Reading the interface of a minibinder for phage minor tail protein U

The starting design is a 90-residue minibinder that lays two helices against the strands and loops of phage minor tail protein U from Rhodospirillales. All structures and outcomes here are computed predictions, unverified by experiment.

Target, possibly one domain of the protein: MSPDVWADARALIADGAAQVIPPLPVAWPNERFDDPEPPVPFLAVEGMGDGAEPYELGGGVWVEDGAVVLHIMVPVGSGVSAGLELRKQAANWFRGLPERPVVYDRFVLDPGGMDEDGNWYRLSLRVLYRYQDISV

Starting binder: SEALLEVVERFRRGLEENMRFFERMFEHMMQRIERAAEEDPGIGDEEFARFIEEEVQQYRRDIIFILRRELRFFREDLAEAEAELAAAAQ

Predicted structure:
Amino acid sequence: MSPDVWADARALIADGAAQVIPPLPVAWPNERFDDPEPPVPFLAVEGMGDGAEPYELGGGVWVEDGAVVLHIMVPVGSGVSAGLELRKQAANWFRGLPERPVVYDRFVLDPGGMDEDGNWYRLSLRVLYRYQDISV
Amino acid sequence: SEALLEVVERFRRGLEENMRFFERMFEHMMQRIERAAEEDPGIGDEEFARFIEEEVQQYRRDIIFILRRELRFFREDLAEAEAELAAAAQ
């Protein structure tokens, strides 16, 4: 994932999570994060996606295809409705954007399930992106 | 169906965005050509024509690559929509 794509996605996620009521804690890749106590919903940003690495065409053109993966984590036993609504809100953070080098145009939802440790119920959103720009 | 029409609409938007991007790429190519003429006022006509041809061929290769990439996205979206319709029919 190129720095430009990460910066764009991180800003969208951070802004969106901060506007959730109550604000949604975010576990960022390679940053310290403690699970919330008491248990409340949080967002984990993991799996940089299945996209190809960025590559340069001639003429200074850069292209990249990939995905940003968002995991909505809700307390086990709390039901699924809040998590489903939060995932829907998260998908909307990537829609209706002004034209930009990063385009988010496909959204893949999982059926949900308990995480590997069984402490959280996970509802995932894979946001597929395409990136193209001209380096100066 | 609604799923299929959405795929076509995404493809249309992607092509429109690519047309604007191709205009930016063309402008950058023209700037490189103009800069080359400014930086070497003594360049011979044959050498300058060769430089221009090389720039235009690179531009052509780049737009073909990007259009093929857009077509791959369309094919993937179409396959996904067809799979969803087939599953819903069961």

On the binder's first helix, F21 and M25 rest against target V61 and I134, while R20 and R24 pair with target E99 and D133. The second helix runs from target L57 and G58, past D65, to R130 and R106. Every replacement is made in the binder, and each mutant is compared with the reference, the best design so far.

Binder E70, on the second helix, forms a salt bridge with target R130. Does E70->D bind better or worse? Far worse, by prediction, with no reliable pose. Aspartate keeps the charge but is one carbon shorter, so it may fall short of the arginine.

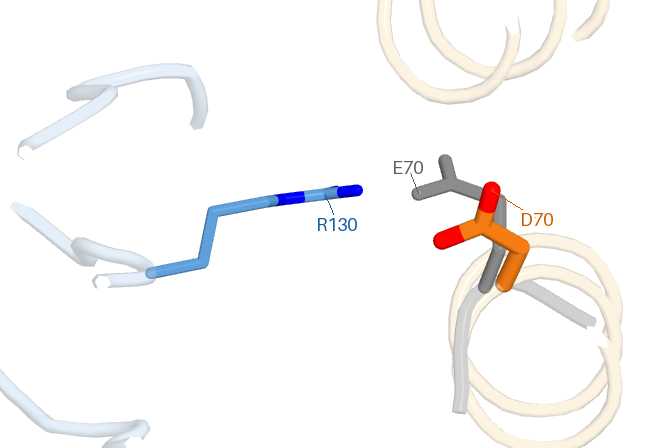
E70->D overlaid on the reference pose near target R130, with the old side chain gray, the new one orange and target residues blue. Each close-up shows one of several predicted models, with close polar atoms joined by dashes; the description keeps to bonds found in a majority of the models.

Q58, on the second helix, lies against target G58. With Q58->E, does the binder hold on any differently? Yes, it is predicted to lose much of its hold, and its placement becomes uncertain. A negative charge may be unwelcome beside the backbone carbonyls of this glycine-rich turn.

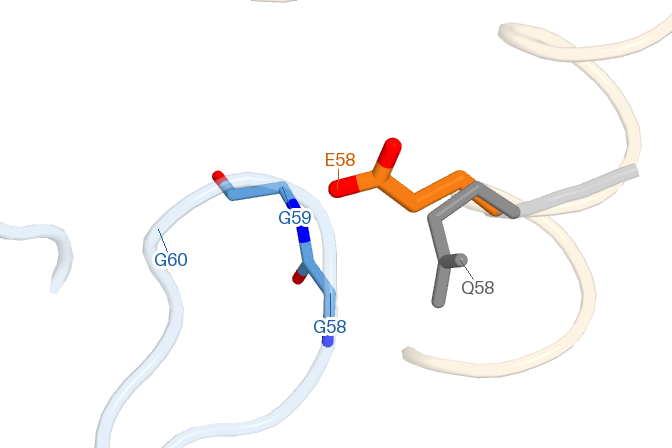
Q58->E overlaid on the reference pose near target G58, G59 and G60.

Further along that helix, F65 nestles against target Y55, L57 and V63. Is F65->L an improvement or a regression? A large predicted regression, without a dependable pose. Leucine is still hydrophobic, so the flat shape of the ring may be what is missed.

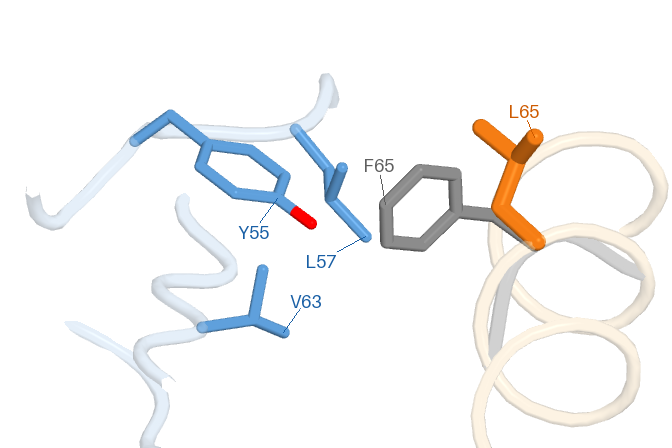
F65->L overlaid on the reference pose near target Y55, L57 and V63.

E76, also on the second helix, only grazes target R106. Does E76->D undermine the reference? Yes, severely in the model, which cannot place the mutant with confidence. So faint a contact does not explain so large a loss.

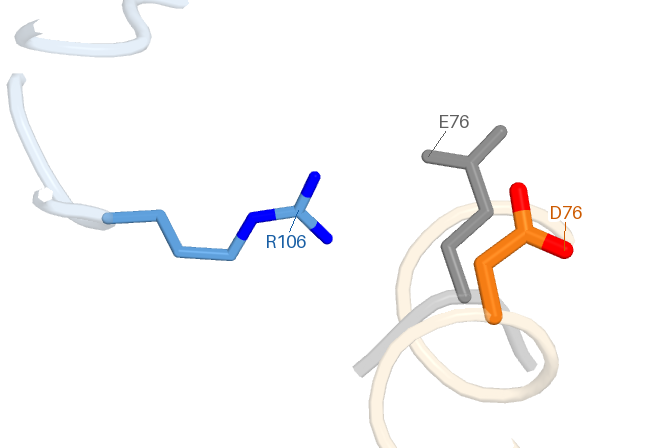
E76->D overlaid on the reference pose near target R106.

On the first helix, E17 brushes target E99 and V103. Would E17->Q bind more tightly or more weakly? Predicted binding drops sharply, and no convincing pose emerges. Removing a charge near another glutamate looks harmless, and the contacts offer no clear reason for the drop.

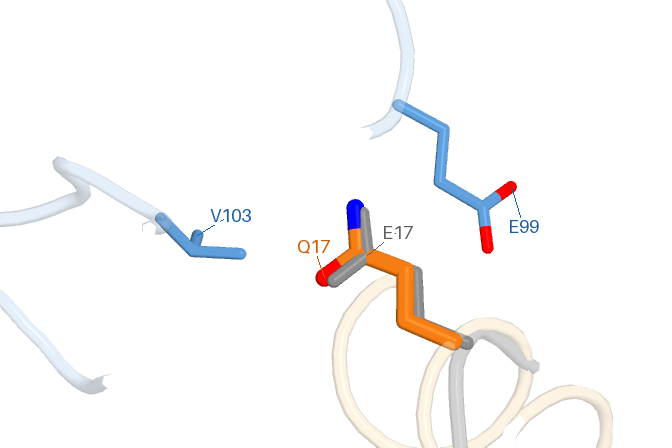
E17->Q overlaid on the reference pose near target E99 and V103.

R69, on the second helix, forms a salt bridge with target D65 and hydrogen bonds to target Q132 and the backbone of E64 and Y131. Does R69->K change the binder's grip? Yes, the modelled grip is far weaker and the pose unreliable. Lysine keeps the charge, but its single amino group probably cannot serve all the partners of arginine's broad guanidinium group.

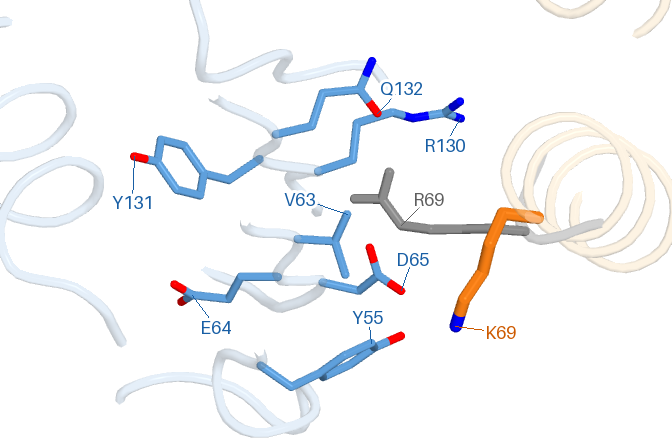
R69->K overlaid on the reference pose near target E64, D65, Y131 and Q132.

Is R69->L, at the center of that same polar network, a step forward or back? A long step back in the prediction, with no trustworthy pose. Leucine offers neither charge nor side-chain hydrogen bonds, likely leaving the target's polar groups unpartnered.

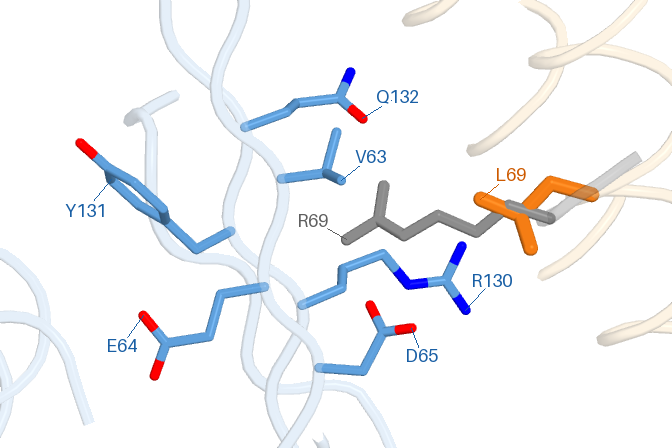
R69->L overlaid on the reference pose near target E64, D65, Y131 and Q132.

R24, on the first helix, pairs with target D133 and leans on I134. Does R24->Q weaken what the reference does well? Yes, computed binding falls steeply and the placement is in doubt. Shorter, neutral glutamine cannot form the salt bridge, which is the likely cost.

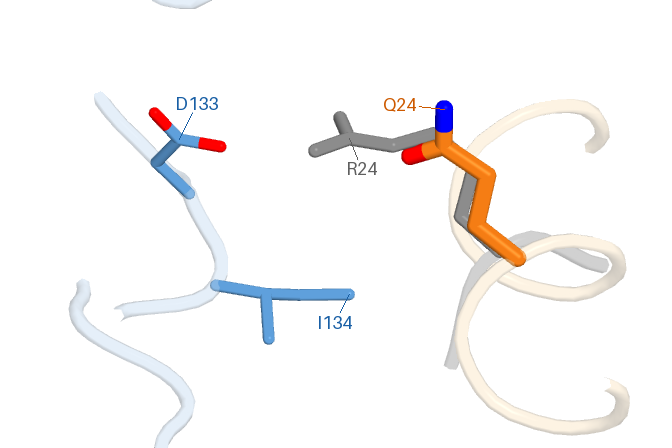
R24->Q overlaid on the reference pose near target D133 and I134.

R69->G removes the side chain that links target E64, D65, Y131 and Q132. Is binding better or worse? It is predicted to be much worse, with no settled pose. Glycine presumably forfeits the whole network and may loosen the helix too.

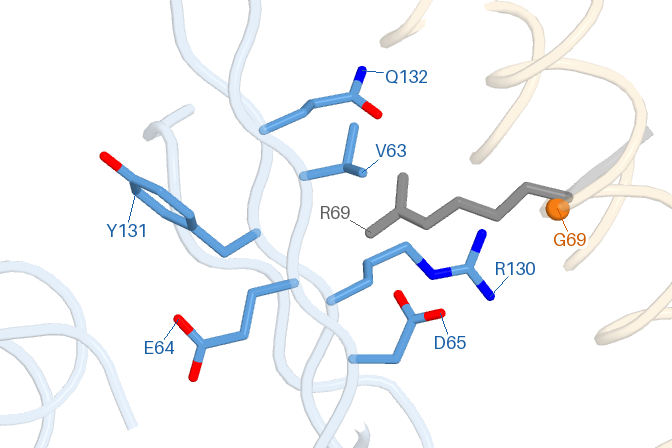
R69->G overlaid on the reference pose near target E64, D65, Y131 and Q132.

F65->V changes the residue resting on target Y55, L57 and V63. Does the binder hold differently? Yes, its expected hold is far poorer, and the pose is uncertain. Valine, like leucine, has no ring, and it probably covers even less of this patch.

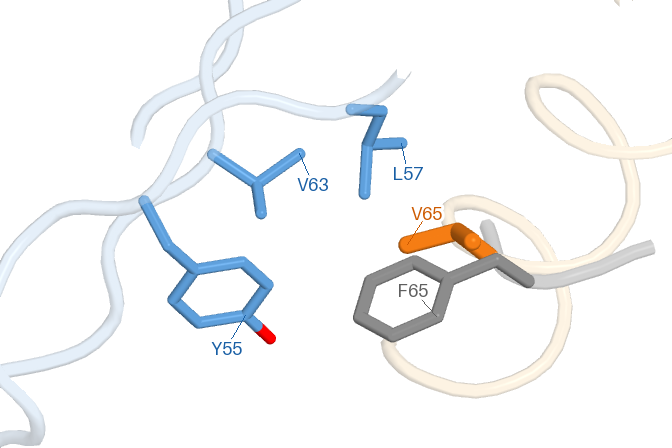
F65->V overlaid on the reference pose near target Y55, L57 and V63.

Is E17->W, where the glutamate only skims target E99 and V103, an improvement or a regression? A predicted improvement, and this mutant becomes the reference. The tryptophan packs against target E99, V103, R130 and Q132 and hydrogen bonds to the backbone of R100. Its large ring, which carries an NH donor, seems to fill space that glutamate left unused.

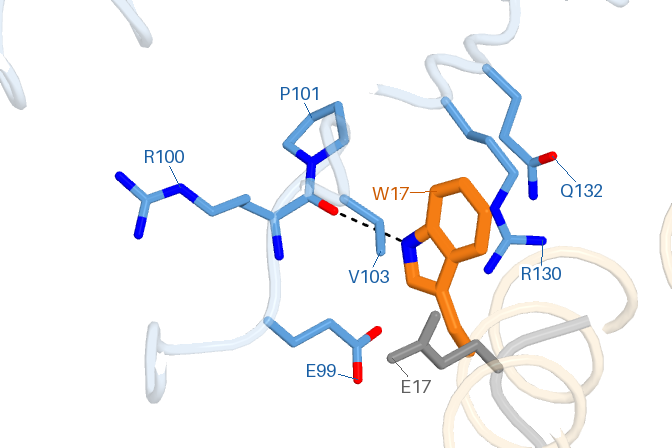
E17->W beside target E99, R100, V103, R130 and Q132.

Does Q58->Y, at the binder's contact with target G58, undermine the new reference? No, it keeps pace in the model, and Q58 stays. Tyrosine lies on the same glycine and gains no other partner. Taken with the glutamate mutant, this suggests that the position tolerates bulk more readily than negative charge.

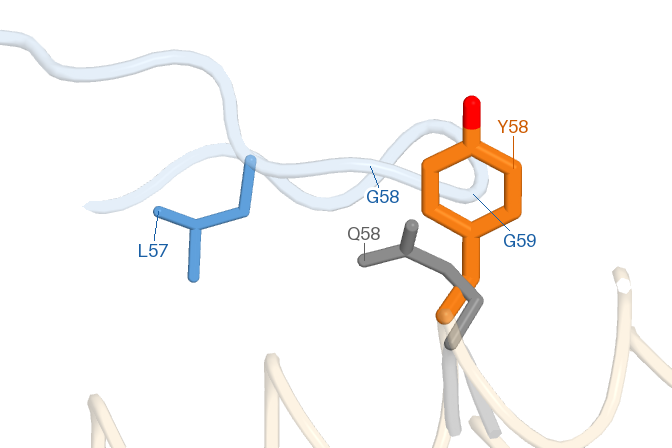
Q58->Y beside target L57, G58 and G59.

W17 now touches target E99, R100, V103, R130 and Q132. Does W17->V bind better or worse? Far worse, the model predicts, and no firm pose is found. Valine probably cannot span the site, and its side chain has no donor for the backbone.

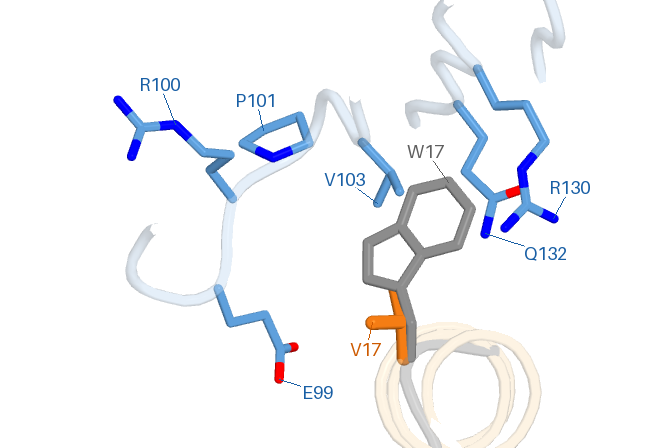
W17->V overlaid on the reference pose near target E99, R100, V103, R130 and Q132.

D62, on the second helix, sits against target L57 and G58. With D62->N, does the hold change? Yes, it is predicted to strengthen, and N62 is carried forward. Asparagine stays on L57 and hydrogen bonds to the G58 backbone. Binder Q58 also gains a hydrogen bond to the backbone of target L57, while binder R32 loses one to target G59. A small neutral amide may suit this exposed backbone better than a carboxylate.

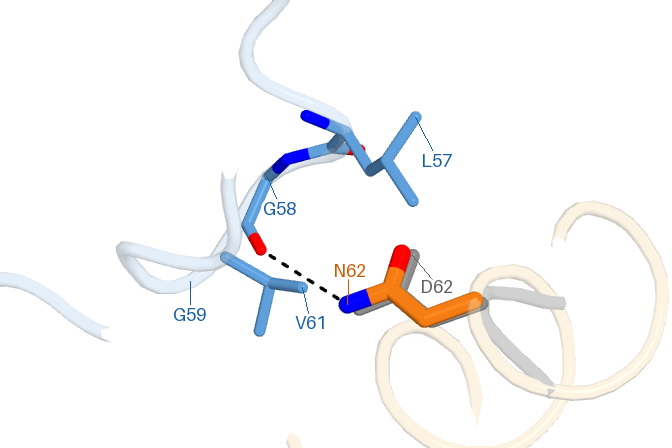
D62->N beside target L57, G58, G59 and V61.

N18, on the first helix, hydrogen bonds to target Q132. Is N18->K a gain or a loss? A large computed loss, with no credible pose. Lysine may be too long to keep that bond, and it brings positive charge toward a target residue already engaged by binder R69.

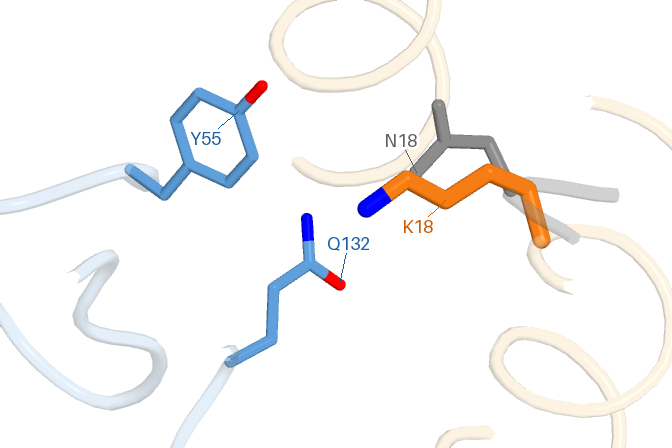
N18->K overlaid on the reference pose near target Y55 and Q132.

Does N18->D, at that same link to target Q132, undermine the reference? No, it is predicted to build on it, and this mutant takes over as the reference. Aspartate keeps the hydrogen bond and adds no new contact. A charged acceptor of the same size may simply make a stronger bond.

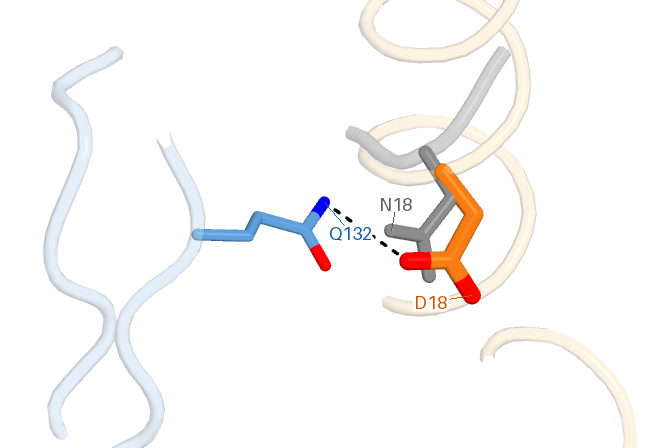
N18->D beside target Q132.

N62 touches target L57 and bonds to the G58 backbone. Does N62->Y bind better or worse? Worse, in the prediction, so N62 remains. Tyrosine keeps both contacts, adds packing on target G58 and V61, and bonds to the G59 backbone, but binder I66 loses touch with target L57. The bulky ring may disturb the neighboring fit enough to outweigh its extra contacts.

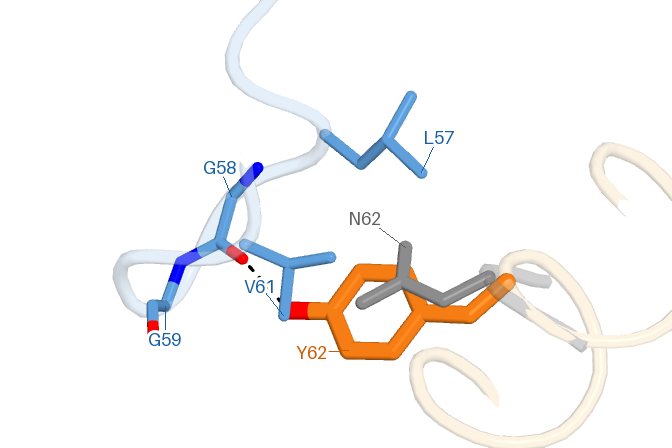
N62->Y beside target L57, G58, G59 and V61.

In the current reference, F65 rests on target Y55 and L57. Does F65->H alter the hold? Not really; predicted binding is about the same, and F65 is kept. Histidine touches L57 but not Y55, while binder I66 gains contact with target V63. A flat ring may matter more here than hydrophobicity, although leucine and valine were tried in an earlier reference.

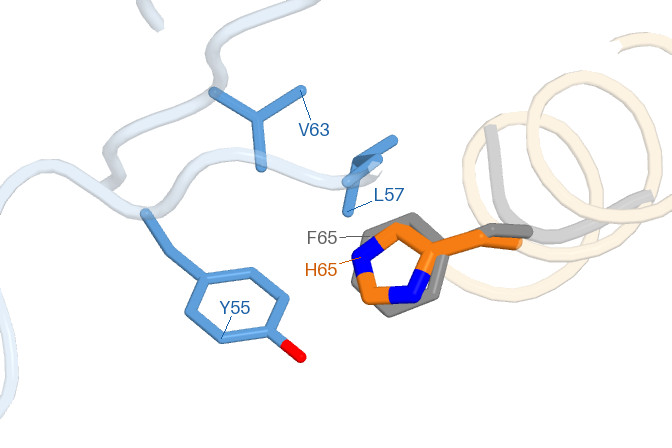
F65->H beside target Y55, L57 and V63.

The best design overall carries E17->W, D62->N and N18->D. It is predicted to bind far better than the start, with a confidently modelled interface.

Final binder: SEALLEVVERFRRGLEWDMRFFERMFEHMMQRIERAAEEDPGIGDEEFARFIEEEVQQYRRNIIFILRRELRFFREDLAEAEAELAAAAQ

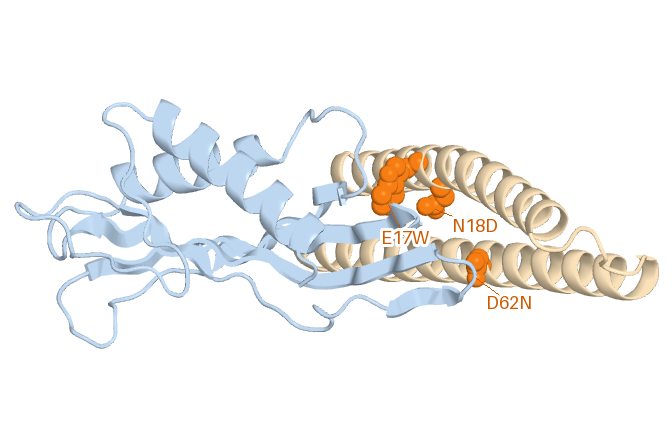
The final complex, with the target pale blue, the binder pale orange and the side chains that differ from the start as orange spheres.

For this target, the predictions favor a binder with arginine at 69 for the polar network around target D65, arginine at 24 for target D133, and glutamate at 70 to reach target R130. They favor tryptophan at 17 beside target V103, aspartate at 18 for target Q132, and a flat ring at 65 over target L57. Along the target's glycine-rich turn, they prefer asparagine at binder position 62 and a neutral residue at 58. Binder F21, M25 and F73 also supply packing, though none was varied.

The predictions argue against shortening the acids at binder positions 70 and 76, giving up either arginine at 24 or 69, or placing glutamine or valine at 17, lysine at 18, glutamate at 58, tyrosine at 62, or leucine or valine at 65. Keeping the charge alone is not enough in these models, where length and shape appear to matter too.